A tyrosine on a helix, in a site rich in lysine and arginine, marks the binding surface of the ribonuclease P protein component from Desulfotalea psychrophila. Every structure and binding outcome here comes from computation, not experiment.

Target sequence: MERYRLPKTAFVRKGWEYDAVYRGGRRLHGVGFTIIYLLNSTENNRLGISVHRKLRGAVKRNRIKRIIRECFRLHRDIFPQKADIVFAVRPGFALSSPEQIRQAVGSLCGTPCGVCNEKA

Starting minibinder, 88 residues: HKLLSKEELVKVFKELFEEFDLDFEDFLEFQFDDFYEVYQKASSPEEAVDKFIEEYGNALKYEYDMDDEFLEEFKQALKRRLKKEAAQ

Here is the predicted structure of the unmutated complex.
Amino acid sequence: MERYRLPKTAFVRKGWEYDAVYRGGRRLHGVGFTIIYLLNSTENNRLGISVHRKLRGAVKRNRIKRIIRECFRLHRDIFPQKADIVFAVRPGFALSSPEQIRQAVGSLCGTPCGVCNEKA
Amino acid sequence: HKLLSKEELVKVFKELFEEFDLDFEDFLEFQFDDFYEVYQKASSPEEAVDKFIEEYGNALKYEYDMDDEFLEEFKQALKRRLKKEAAQ
Repeated sequence: MERYRLPKTAFVRKGWEYDAVYRGGRRLHGVGFTIIYLLNSTENNRLGISVHRKLRGAVKRNRIKRIIRECFRLHRDIFPQKADIVFAVRPGFALSSPEQIRQAVGSLCGTPCGVCNEKA
Repeated sequence: HKLLSKEELVKVFKELFEEFDLDFEDFLEFQFDDFYEVYQKASSPEEAVDKFIEEYGNALKYEYDMDDEFLEEFKQALKRRLKKEAAQ
């Protein structure tokens, strides 16, 4: 069984892409984070992560980004579909595992496949 | 003038990210190849950095919590290190 890395096309990478999501995206507010998403014209959702400057230290910031990306890799279907997504981490963020992130994001969407349910 | 290898560039970025207390492994996995593509086509290390920051600078600001002044410092430090290594 082959293990797949997410391709670069799975991620928001360019500055104007981040700006577009922030300017026009819809917000889903969690405890210590906000999911901002903007429908795109592609078949796949894409993830960007922004960590607030008050969350200091490269090790801490890296750990937060890694568990969010791991959650996205494993449970992509619970995130908004066909959208550019910015996961904005704020002070008060306390989630420490991909599973905790899955549960928190799932609660915001109301189902494990929130965007898919909206389309159906 | 000498084009640095991919491995030499990785070393430069690793040292720079450590200096600035930034997550290097995240950059290496997700953004380094974007720089490398620009670097291979640029006429100078300074041009490569300018073009890279023009296209990706705001993404770095969001992802690494840089303000404009911090990004400018990072940009100039990267230019200096690349010029130094290319002159070797």

All swaps are in the binder. Each variant is compared with the parent sequence, the best design so far, and only improvements are carried forward.

## Variant 1

Problem: Loop Asp23 touches target Asn62, while Asn58 touches target Gly15 and hydrogen-bonds to Asp19. Would swapping aspartate 23 to histidine and asparagine 58 to leucine be preferred?

Solution: No, the parent sequence is predicted to bind far better. No reliable pose emerges, though losing an acid and a hydrogen-bonding amide may hurt.

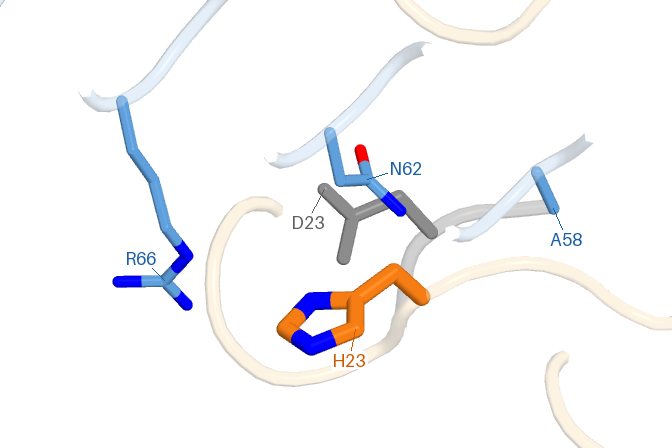
Aspartate 23 to histidine (old side chain gray, new orange), with target Ala58, Asn62 and Arg66 in blue. The close-ups each come from a single predicted structure, whose polar contacts are dashed; the discussion ignores those that don't recur across predictions.

## Variant 2

Problem: Lys6 has no steady partner, Phe30 rests against target Phe11 and Arg69, and Asn58 bonds to target Asp19. Could you say whether lysine 6 to glutamate, phenylalanine 30 to tyrosine and asparagine 58 to serine are favourable together?

Solution: They are predicted to be neutral. Tyr30 preserves the ring's packing, Glu6 stays unengaged, and Ser58 loses the hydrogen bond. A new salt bridge from binder Asp21 to target Arg61 may compensate.

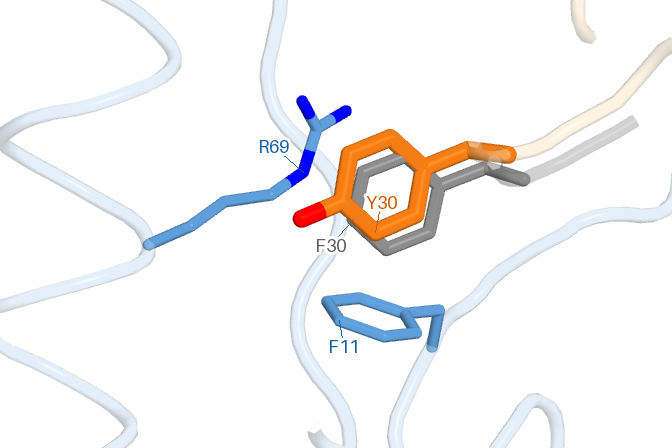
Phenylalanine 30 to tyrosine, beside target Phe11 and Arg69.

## Variant 3

Problem: In helix 3, Tyr56 touches target Lys14, and Ala59 touches target Lys14 and Tyr18. Is tyrosine 56 to phenylalanine with alanine 59 to glycine worth pursuing?

Solution: No, predicted binding is worse. The pose is uncertain, but glycine removes a packing methyl and may loosen the helix. The lost hydroxyl could also matter.

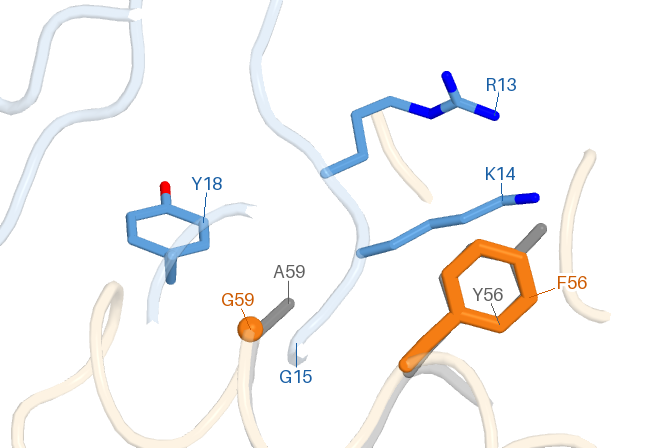
Alanine 59 to glycine and tyrosine 56 to phenylalanine, near target Lys14 and Tyr18.

## Variant 4

Problem: Phe30 meets target Phe11 and Arg69, and Asn58 meets target Gly15 and Asp19. What do phenylalanine 30 to tyrosine and asparagine 58 to serine alone do to the complex's strength?

Solution: Nothing notable is predicted. Both keep their partners, with serine's hydroxyl supplying the hydrogen bond this time, suggesting a like-for-like exchange.

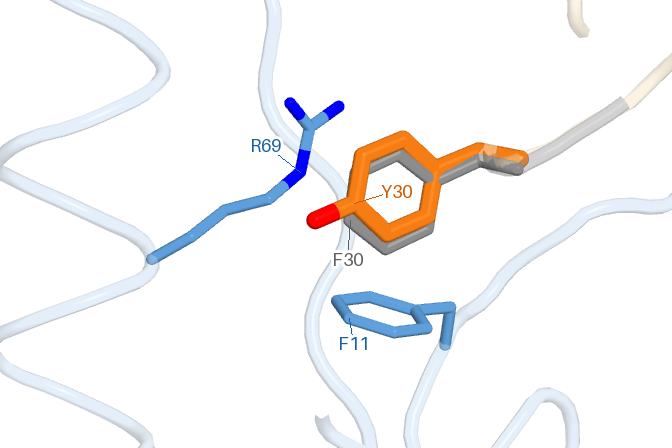
Phenylalanine 30 to tyrosine, with target Phe11 and Arg69.

## Variant 5

Problem: In the binder's loops, Leu22 grazes target Ala58, while Asp65 touches target His52 and bonds to Arg53's backbone. Is leucine 22 to phenylalanine with aspartate 65 to phenylalanine an upgrade?

Solution: No, a predicted downgrade. No dependable pose explains it, though Phe65's side chain cannot replace that hydrogen bond.

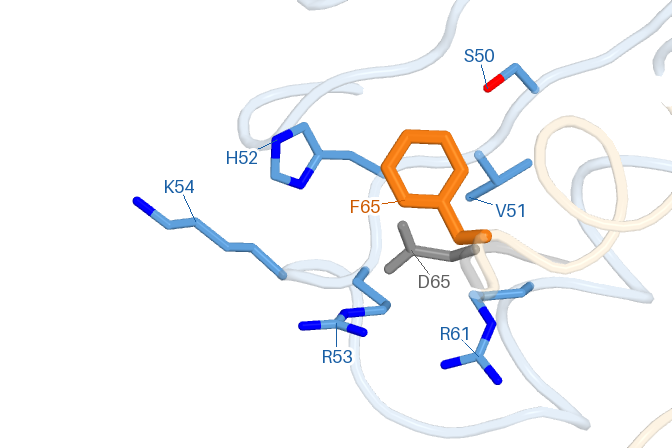
Aspartate 65 to phenylalanine, near target His52 and Arg53.

## Variant 6

Problem: Lys51 makes no lasting contact, and Asp65 meets target His52 and Arg53. Would lysine 51 to leucine with aspartate 65 to glutamate be preferred?

Solution: No; neither design is predicted to bind better. Leu51 remains unengaged, and the longer Glu65 hydrogen-bonds to target Ser50 and His52 instead of Arg53, apparently an even trade.

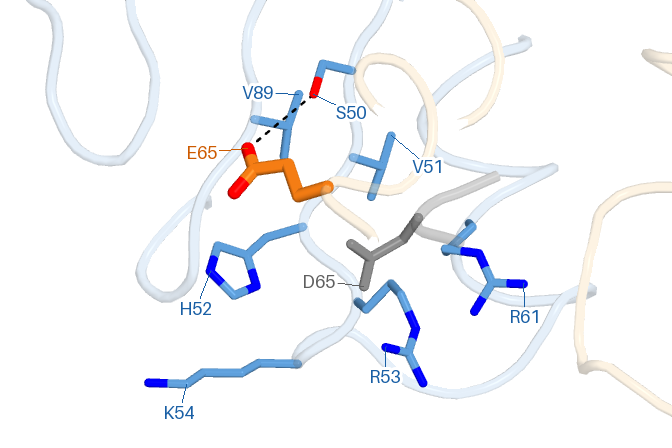
Aspartate 65 to glutamate, near target Ser50, His52 and Arg53.

## Variant 7

Problem: Asp23 lies against target Asn62, and Asn58 bonds to target Asp19. Is aspartate 23 to histidine with asparagine 58 to arginine a favourable change?

Solution: No, it is computed to be unfavourable. The contacts are unresolved, but making the binder more positive plausibly suits this basic site poorly.

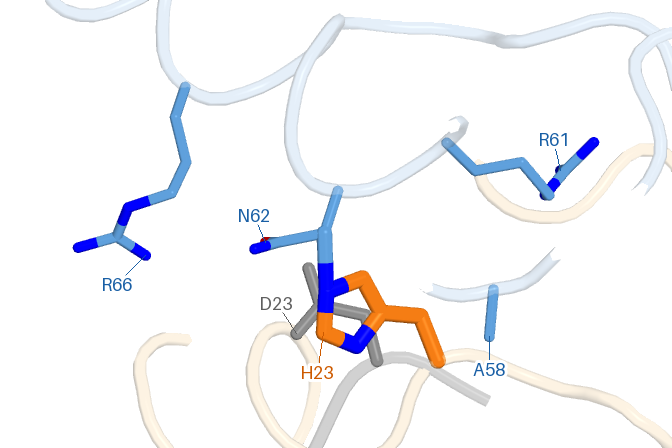
Aspartate 23 to histidine, near target Arg61, Asn62 and Arg66.

## Variant 8

Problem: Leu22 brushes target Ala58, Asn58 and Tyr62 both bond to target Asp19, and Tyr62 also lies against target Tyr18 and Tyr22. Are leucine 22 to methionine, asparagine 58 to histidine and tyrosine 62 to lysine worth pursuing?

Solution: No, modelled binding is far worse. Without a trustworthy pose, one guess is that charged lysine fits badly against the two target rings.

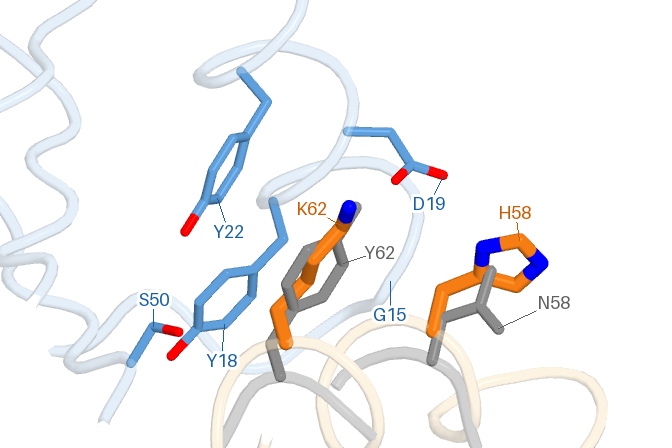
Tyrosine 62 to lysine and asparagine 58 to histidine, near target Tyr18, Asp19 and Tyr22.

## Variant 9

Problem: Asp23 touches target Asn62, and Tyr62 covers target Tyr18, Asp19 and Tyr22. How do aspartate 23 to tyrosine and tyrosine 62 to valine affect the complex?

Solution: Its predicted strength hardly changes. Val62 loses the bond to target Asp19 but still touches both tyrosines, so nonpolar packing may suffice. Tyr23 adds target Ala58 and Val59, which could mask a loss.

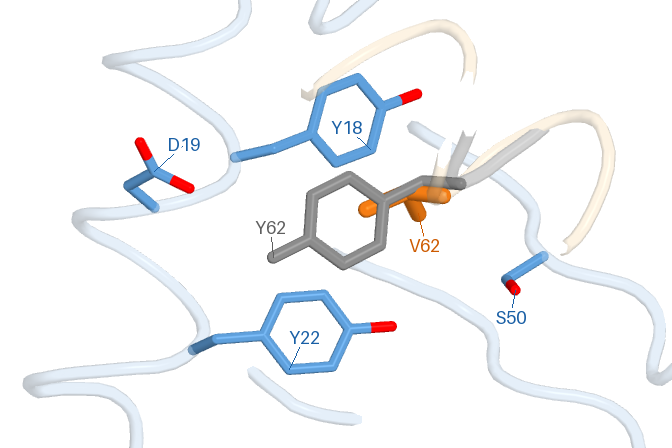
Tyrosine 62 to valine, with target Tyr18, Asp19 and Tyr22.

## Variant 10

Problem: Glu63 hydrogen-bonds to target Tyr18, while Phe70 in helix 4 has no steady target partner. Is glutamate 63 to glutamine with phenylalanine 70 to glutamate an upgrade?

Solution: Yes, a predicted upgrade, and both swaps enter the parent sequence. Gln63 keeps the hydrogen bond, Glu70 forms a salt bridge with target Arg53, and binder Asp21 pairs with target Arg61. Negative charge seems better placed, though neither swap is tested alone.

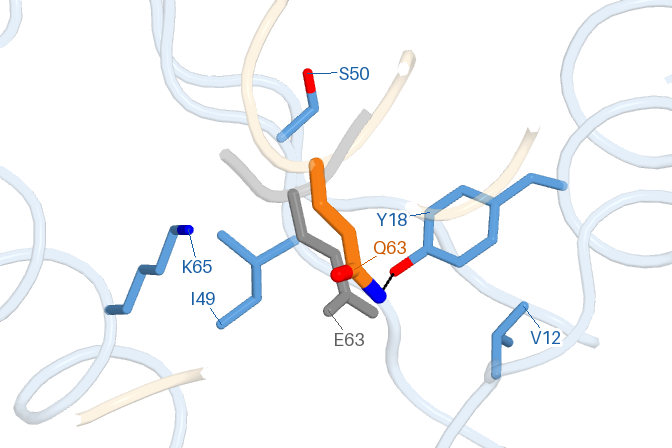
Glutamate 63 to glutamine, near target Tyr18, Ile49 and Lys65.

## Variant 11

Problem: Phe20 has no stable contact, Phe30 meets target Phe11 and Arg69, and Tyr56 meets target Arg13 and Lys14. Would phenylalanine 20 to aspartate, phenylalanine 30 to leucine and tyrosine 56 to tryptophan be preferred?

Solution: No, the parent sequence probably binds better in the prediction. Asp20 gains a backbone hydrogen bond with target Arg53, but Leu30 loses target Arg69 and Trp56 loses target Lys14. Thinner packing may outweigh the gain.

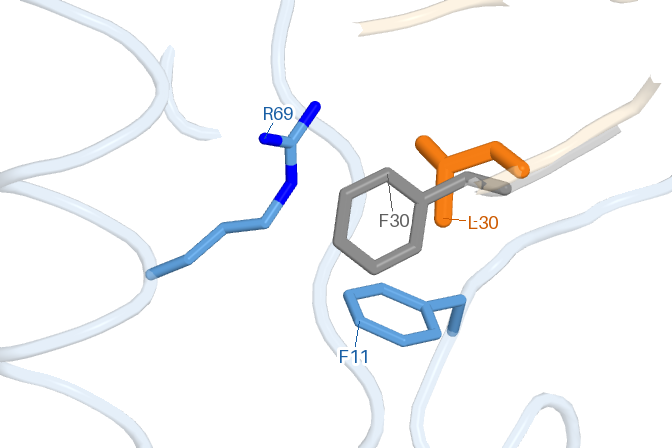
Phenylalanine 30 to leucine, beside target Phe11 and Arg69.

## Variant 12

Problem: Tyr62 bonds to target Asp19, Gln63 bonds to target Tyr18, and Tyr64 skims target Arg53 and Lys65. Would you call tyrosine 62 to methionine, glutamine 63 to tryptophan and tyrosine 64 to aspartate favourable?

Solution: No, they are predicted to be strongly unfavourable. Met62 loses target Asp19 and binder Asp21 loses target Arg61, yet Trp63 still bonds to target Tyr18 and Asp64 pairs with target Arg61 and Lys65. These contacts do not explain so large a drop.

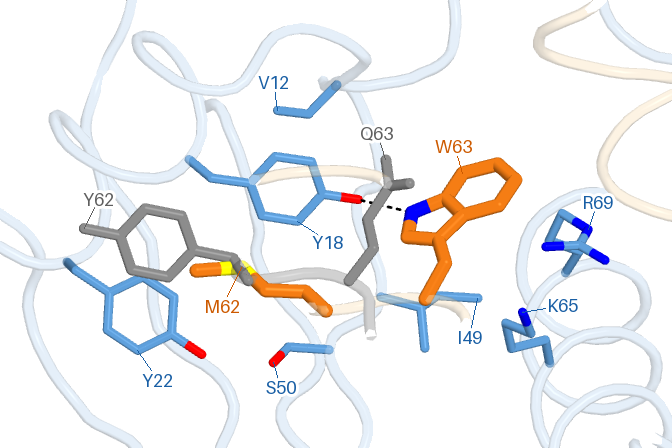
Tyrosine 62 to methionine and glutamine 63 to tryptophan, near target Tyr18, Tyr22 and Lys65.

## Variant 13

Problem: Phe30 touches target Phe11 and Arg69, Asn58 touches target Gly15 and Asp19, and loop Asp67 has no steady partner. Are phenylalanine 30 to tyrosine, asparagine 58 to serine and aspartate 67 to serine worth pursuing?

Solution: Yes, predicted binding improves, and all three are kept. Contacts change little and Ser67 stays unengaged, leaving the gain unexplained. The first two swaps are neutral in Variant 4, which hints at Ser67, but the parent sequence differs too.

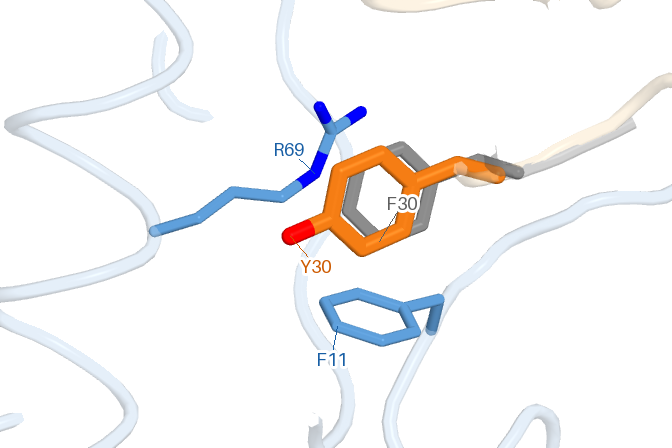
Phenylalanine 30 to tyrosine, near target Phe11 and Arg69.

## Variant 14

Problem: Ser58 touches target Gly15, Tyr62 touches target Tyr18 and Tyr22, and both bond to target Asp19. What do serine 58 to tyrosine and tyrosine 62 to isoleucine do to the complex?

Solution: They are predicted to strengthen it, and both carry forward. Tyr58 spreads over target Gly15, Tyr18 and Asp19, while Ile62, one helical turn along, holds both target tyrosines. Their combined packing seems to outweigh the lost hydrogen bonds.

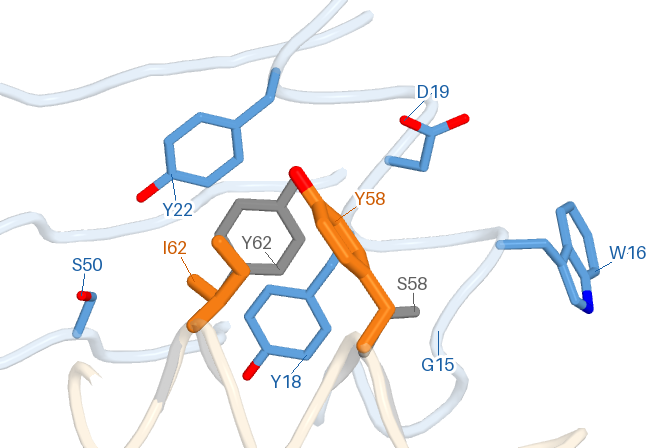
Tyrosine 62 to isoleucine and serine 58 to tyrosine, with target Gly15, Tyr18, Asp19 and Tyr22.

## Variant 15

Problem: Asp23 now pairs with target Arg61 and Lys65, while Ala59 and Gln63 press against target Tyr18. Are aspartate 23 to glutamine, alanine 59 to glutamate and glutamine 63 to tryptophan an upgrade?

Solution: No, a large predicted downgrade, with no convincing pose. Lost salt bridges and crowding around target Tyr18 are both plausible causes.

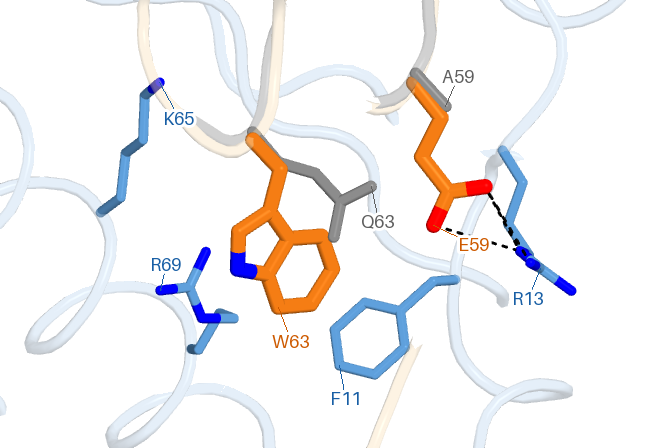
Glutamine 63 to tryptophan and alanine 59 to glutamate, with the old binder overlaid on the new pose near target Phe11, Arg13, Lys65 and Arg69.

## Variant 16

Problem: Ile62 touches target Tyr18 and Tyr22, and Gln63 touches target Tyr18. Would isoleucine 62 to threonine with glutamine 63 to histidine be preferred?

Solution: No; expected binding is about equal. Thr62, branched like isoleucine, keeps the same partners. His63 leaves target Tyr18 for Ile49, Val51 and Lys65, while salt bridges elsewhere are gained and lost, seemingly in balance.

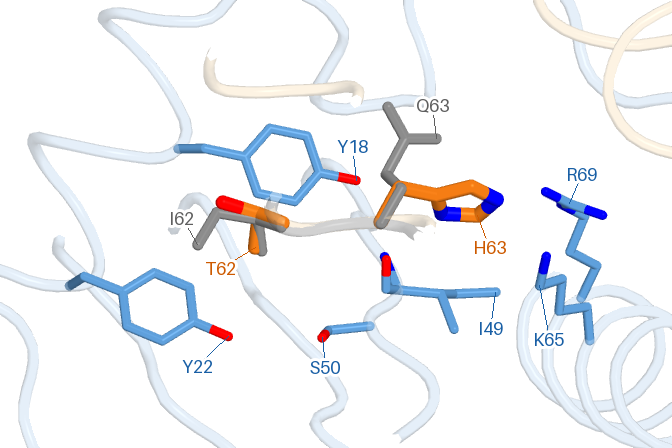
Glutamine 63 to histidine and isoleucine 62 to threonine, near target Tyr18, Tyr22, Ile49 and Lys65.

## What this target wants

The best design is Variant 14, predicted to bind far better than the start, with a confidently modelled interface. It carries Tyr30, Tyr58, Ile62, Gln63, Ser67 and Glu70.

Final sequence: HKLLSKEELVKVFKELFEEFDLDFEDFLEYQFDDFYEVYQKASSPEEAVDKFIEEYGYALKIQYDMSDEELEEFKQALKRRLKKEAAQ

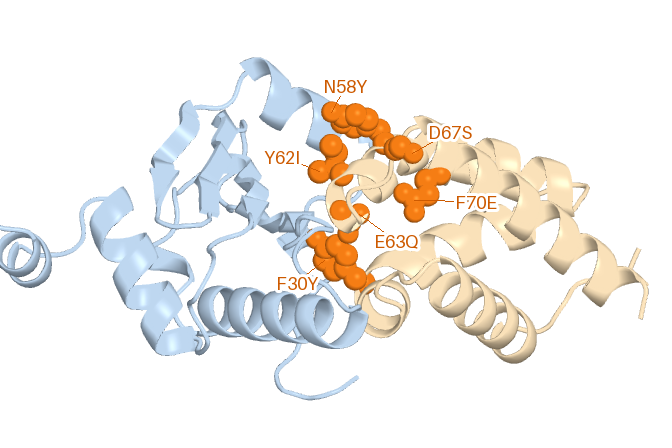
The final complex, with the target pale blue, the binder pale orange and side chains changed from the start as orange spheres.

The predictions favour acids facing the target's basic residues. Binder Asp21, Asp23, Glu25 and Asp26 collectively meet target Arg61, Lys65, Arg66 and Arg69. Binder Glu29, Asp34, Glu55 and Glu70 pair with target Arg5, Arg13, Lys14 and Arg53, respectively.

They also favour close packing of binder helix 3 around target Tyr18: tyrosine at 58 together with a branched, uncharged residue at 62, small alanine at 59, and a moderately sized polar residue at 63. An aromatic ring at binder position 30 suits target Phe11, and either acid at binder position 65 suits the target's His52 loop.

Variants predicted to bind worse carry histidine at binder position 23, glycine or glutamate at 59, lysine or methionine at 62, tryptophan at 63, or phenylalanine at 65. These are sensible to avoid, although each appears alongside other swaps and none can be blamed alone.